Target, a DUF177 domain-containing protein from Thermoactinomycetaceae: MRITFRELDYKPGPIEKEGTVMLEGLEKETPDLLRLDPLKVRVTAWKEQEVYPVQGKQSTNVELRCSRCLTSFDQSLEMDWFETFADSNQSRSEVVGEEEEDETLYVDIHQPTDITPVIEQALLLSLPFAPICTETCKGLCPHCGTNWNHESCQCDRRRVDPRMAKLEELLKRED

Starting design, a 68-residue minibinder: SGREEKRRAHARQLARVFERALASFQENGVRGQGRTYMRVLTHQRRMLRRDPALVRRIEALMAAVRAQ

The binder's first helix lay across target strand residues M79 to F82 and reached a loop at F129. Its second helix covered target L124 and L125 and ended beside an acidic stretch, E99 to E103. All structures were computed, so every binding effect below is a prediction, not a measurement.

## Variant 1: H10Y

The H10Y variant was predicted to be a stronger binder than the starting design. In the first helix, tyrosine kept histidine's packing against target W81 and F82 and also reached D80, suggesting that the larger ring covered the strand better. This became the current lead.

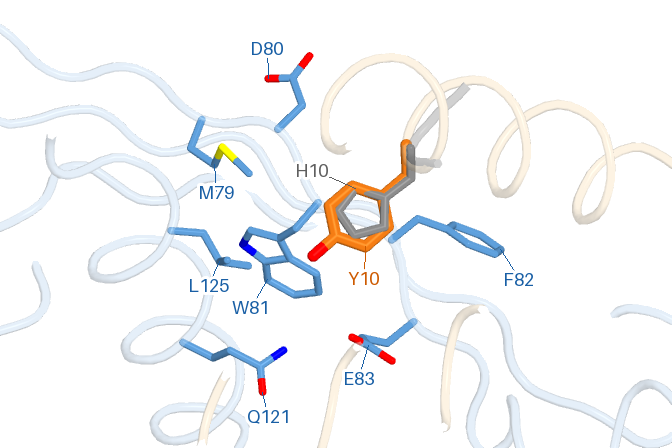
H10Y near target D80, W81 and F82, with the old side chain gray, the new one orange and target residues blue. In every panel, a dashed line is a polar contact in that particular model; the description keeps to bonds found in a majority of the models.

## Variant 2: R50Q

The R50Q substitution underperformed the current lead in the predictions. The binder's loop arginine had rested against target E99 and formed a salt bridge with E103, whereas glutamine hydrogen-bonded to D102. Binder R46 also lost its contacts with target D102, so the cost may have come from this rearrangement as well as the missing charge.

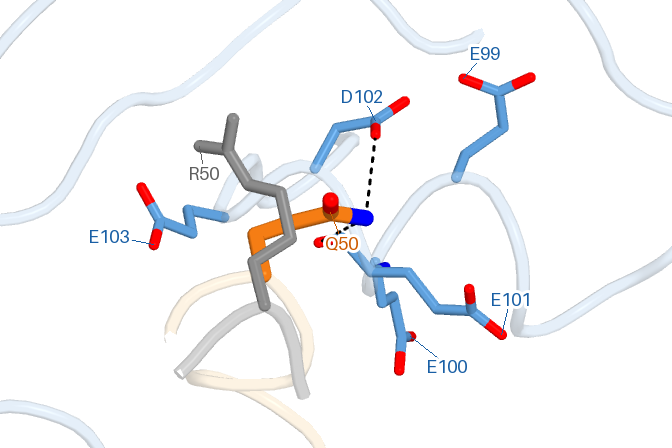
R50Q beside target E99, D102 and E103.

## Variant 3: R3K, F25L, R50L

There was reason to expect that R3K, F25L and R50L together made binding much weaker. In the first helix, lysine at position 3 kept the packing but lost a salt bridge to target E48 and a hydrogen bond to Q49, while position 25 still met target F129. Leucine at position 50 made no stable contact. Poorer charge pairing was a plausible cause, but no substitution could be singled out.

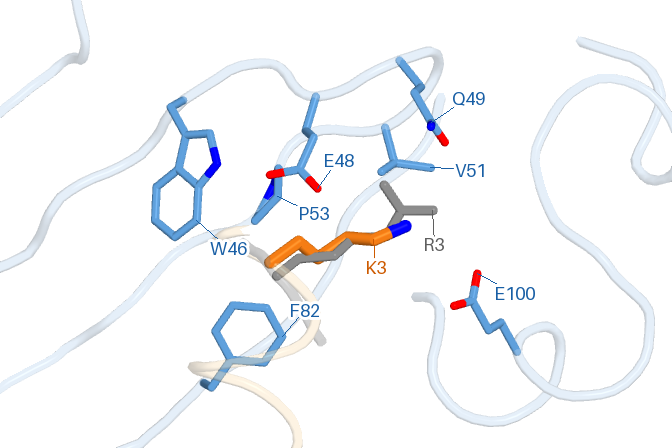
R3K among target E48, Q49, F82 and E100.

## Variant 4: S1H, Y10M, Q13E

Modelling estimated that S1H, Y10M and Q13E greatly diminished binding. Binder S1 had hydrogen-bonded to target E48, and binder Y10 and Q13 had together covered the strand from M79 to F82. The variant could not be placed reliably on the target, leaving no new contacts to explain the loss.

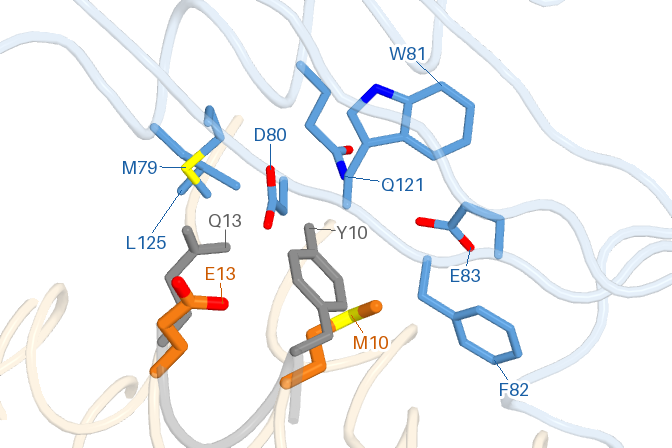
Y10M and Q13E laid onto the earlier design's pose, near target M79 to F82.

## Variant 5: K6A, N28H, Q44L

With K6A, N28H and Q44L, the binder was predicted to bind far more readily. In the first helix, alanine at position 6 gave up target W46 and Q55 but kept F82, and histidine at position 28 lay against target A130 as asparagine had. In the second, leucine at position 44 only grazed target L125, where glutamine had packed.

The binder also shifted. Its L14 met target L125, its S24 met target F129, and its R31 formed a salt bridge with target D32, while its Y10, F18 and F25 lost packing on target D80, L125 and F129, respectively. The gain may have come from this new seating. All three substitutions were carried forward in the current lead.

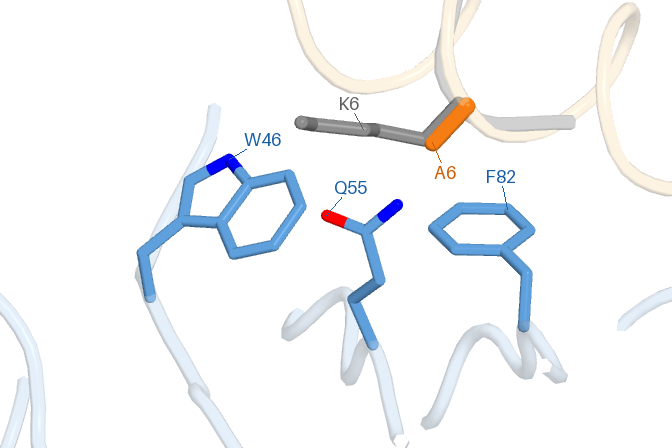
K6A beside target W46, Q55 and F82.

## Variant 6: A6K, R16A, R49K

The A6K, R16A and R49K variant was about equal to the current lead in predicted binding. Lysine at position 6 regained packing on target W46 and Q55, and position 16 had no lasting contact with either side chain. Lysine at loop position 49 preserved the salt bridge to target D102, suggesting that either positive residue served.

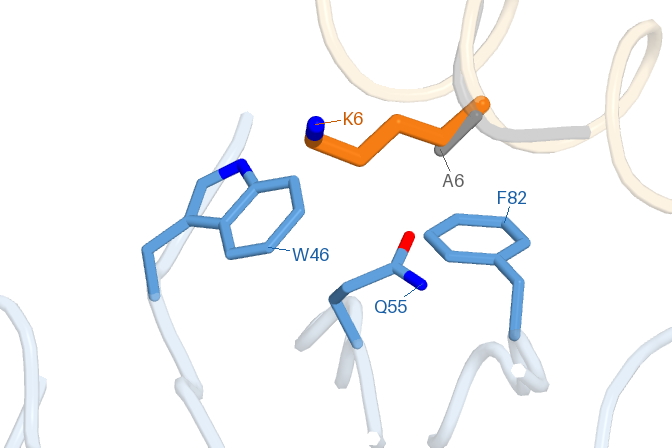
A6K beside target W46, Q55 and F82.

## Variant 7: R3G, V40I, R50A

The set R3G, V40I and R50A roughly matched the current lead in the predictions. Glycine kept only the backbone hydrogen bond to target E48, isoleucine in the second helix kept target L125 and F129 but lost L124, and alanine lost the salt bridge to target E103. New contacts may have compensated: binder G2 bonded to target E48, and binder R7 paired with target E103.

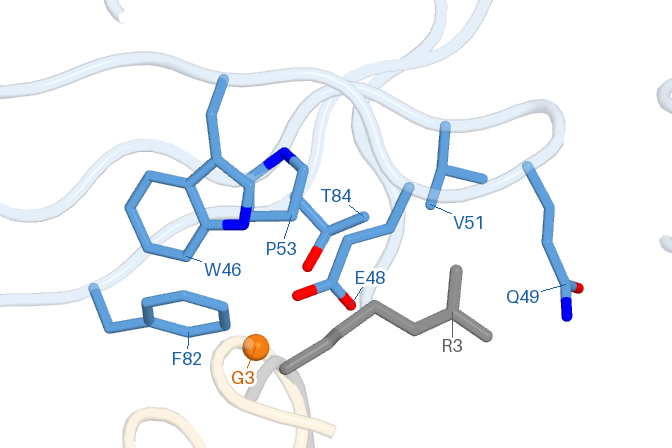
R3G near target E48, V51, P53 and F82.

## Variant 8: H28Y

H28Y was expected to make binding neither stronger nor weaker. Both rings rested on target A130 from the end of the first helix, so the larger one apparently added little. Binder S24 lost its packing on target F129 without evident cost.

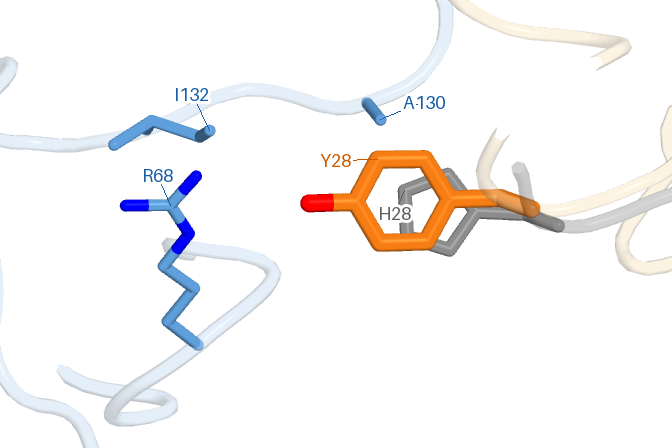
H28Y near target R68, A130 and I132.

## Variant 9: R39I, H43Y, M47G

Modelling estimated that R39I, H43Y and M47G, all in the second helix, diminished binding. Isoleucine lost arginine's salt bridges to target E29 and E120 and its packing on L124. Tyrosine kept target Q121 and L125 and added a hydrogen bond to E83, while glycine removed methionine's faint contacts. The losses at position 39 offered a plausible explanation, although glycine can also destabilize a helix.

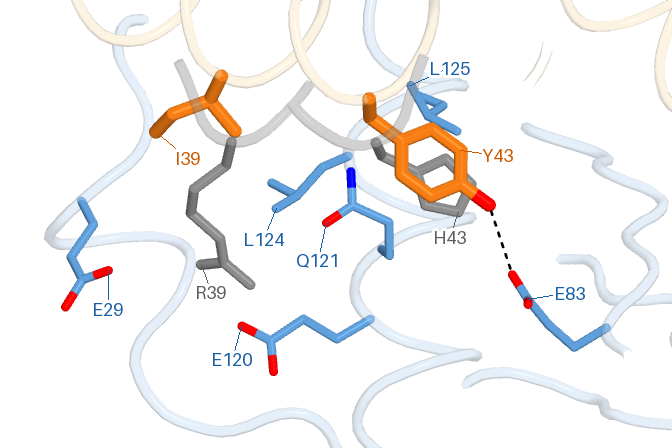
H43Y and R39I near target E29, E83, E120 and Q121.

## Variant 10: S1R

With S1R, the binder was predicted to bind much as before. Its first residue exchanged a hydrogen bond to target E48 for packing on W46, and binder R3 gained a hydrogen bond to target Q49. The trade appeared to be even.

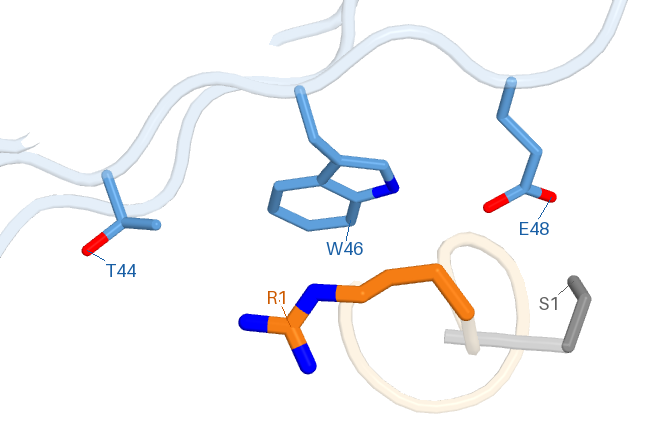
S1R near target W46 and E48, with the old binder laid onto the new pose.

## Variant 11: Q13L

The Q13L variant was essentially no different from the current lead in computed binding. Leucine maintained the first helix's packing on target M79 but could not hydrogen-bond to the backbone of D80, suggesting that this bond contributed little.

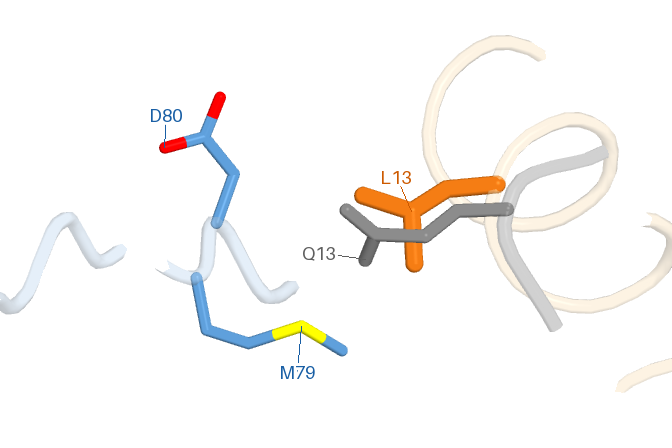
Q13L beside target M79 and D80.

## Variant 12: R3K

R3K alone stood about level with the current lead in the predictions. Lysine retained the backbone bond to target E48, packing on P53 and F82, and the salt bridge to E100, but lost V51 and the other E48 contacts. This pointed toward F25L, R50L or the combination as the problem in variant 3, although that variant came from an earlier lead.

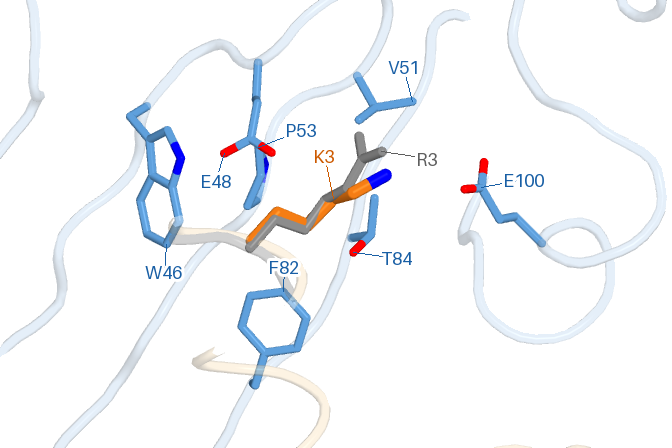
R3K among target E48, P53, F82 and E100.

## Variant 13: R39K

There was reason to expect that R39K left binding about unchanged. Lysine kept the salt bridge to target E29 while losing E120 and L124. Taken with variant 9, this suggested that a positive charge near target E29 might matter more than arginine's wider reach.

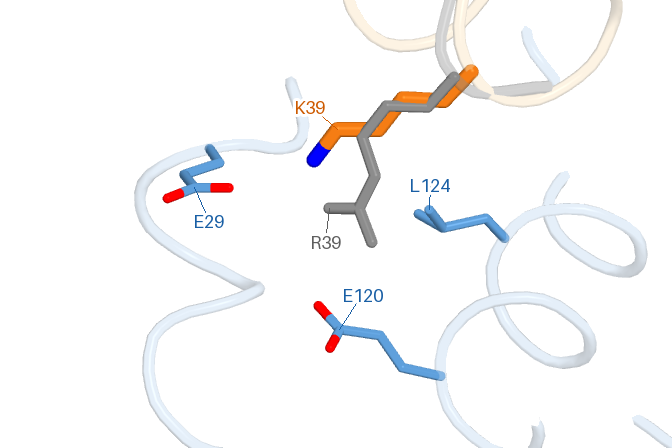
R39K near target E29, E120 and L124.

## Variant 14: A6K

Modelling estimated that A6K did not appreciably change binding. The restored lysine added packing on target W46 and Q55 to the existing F82 contact. The gain in variant 5 therefore probably arose from N28H, Q44L or both.

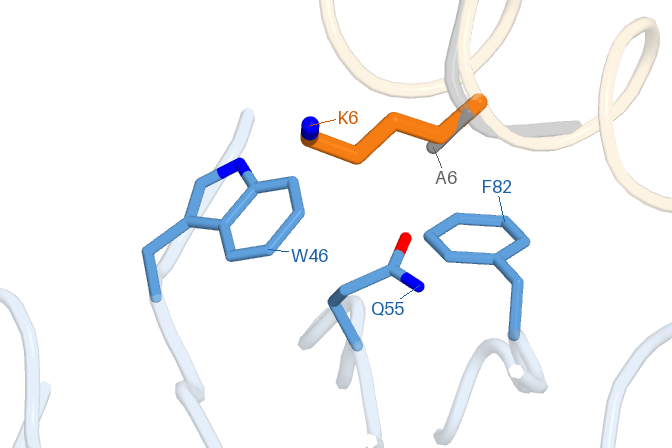
A6K next to target W46, Q55 and F82.

## Variant 15: A6L, R31K, R49P

With A6L, R31K and R49P, the binder was predicted to bind far less readily. Its pose shifted, and none of the new residues held a stable contact: position 6 lost target F82, loop position 31 lost target D32 and the F129 backbone, and position 49 lost target D102. Leucine's branching, lysine's shorter reach or proline's rigidity and lack of charge could each have contributed.

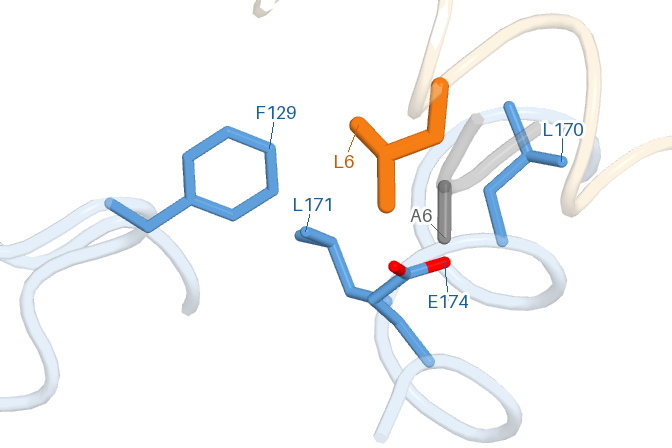
A6L with target F129, L170, L171 and E174, and the old binder laid onto the new pose.

## Variant 16: M47R

The M47R variant was comparable to the current lead in predicted binding. Methionine had only brushed target F82, E83 and E103, whereas arginine bonded to the F82 backbone, formed a salt bridge with E83 and lay against E103. Binder L14 lost target L125, which may have offset these additions.

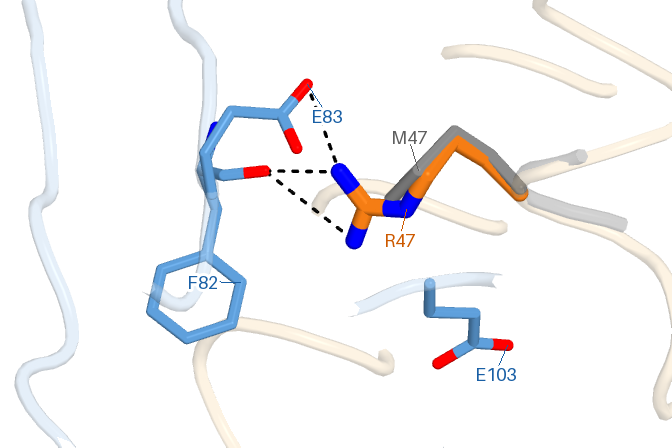
M47R near target F82, E83 and E103.

## Variant 17: M47N

M47N approximately matched the current lead in the predictions. Asparagine only grazed target E103, and binder L14 again lost target L125, this time without added contacts. Neither that packing nor the side chain at position 47 therefore appeared decisive.

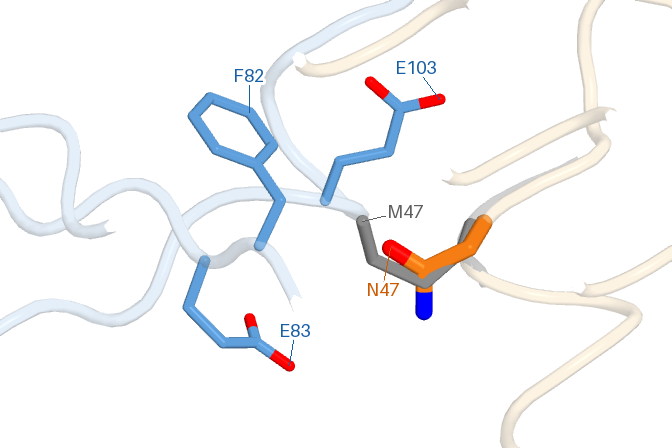
M47N near target F82, E83 and E103.

## Final design and target preferences

Variant 5 was the best design, carrying K6A, H10Y, N28H and Q44L, and was predicted to bind far better than the start.

Its sequence: SGREEARRAYARQLARVFERALASFQEHGVRGQGRTYMRVLTHLRRMLRRDPALVRRIEALMAAVRAQ

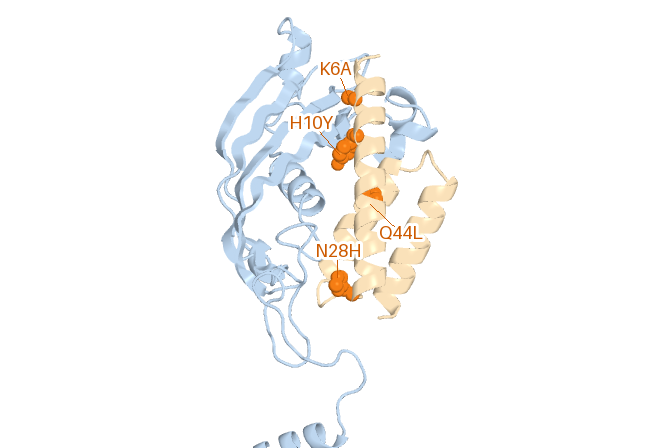
The final complex, with the target pale blue, the binder pale orange and side chains that differ from the start as orange spheres.

The predictions favored a binder that covered the target's nonpolar patches and met the surrounding acids with positive charge. Tyrosine was preferred to histidine at binder position 10, against target W81 and F82. A ring at position 28 and leucine at 44 accompanied the largest gain, though their effects were never separated. Binder L14, A21, Y37, V40 and H43 covered the surface around target L125 and F129, but were not tested individually.

At the edges, the favored design paired binder R31, R39, R46, R49 and R50 with target D32, E29, E83, D102 and E103, respectively, and lysine was tolerated at 39 and 49. Single substitutions at binder positions 1, 3, 13 and 47 made little predicted difference. The predictions argued against removing binder R50 in the earlier lead, although a later variant tolerated its loss when binder R7 reached target E103. They also disfavored combinations that replaced binder Y10, removed the charge at 39 while putting glycine in that helix, or altered positions 6 and 31 alongside a proline at 49.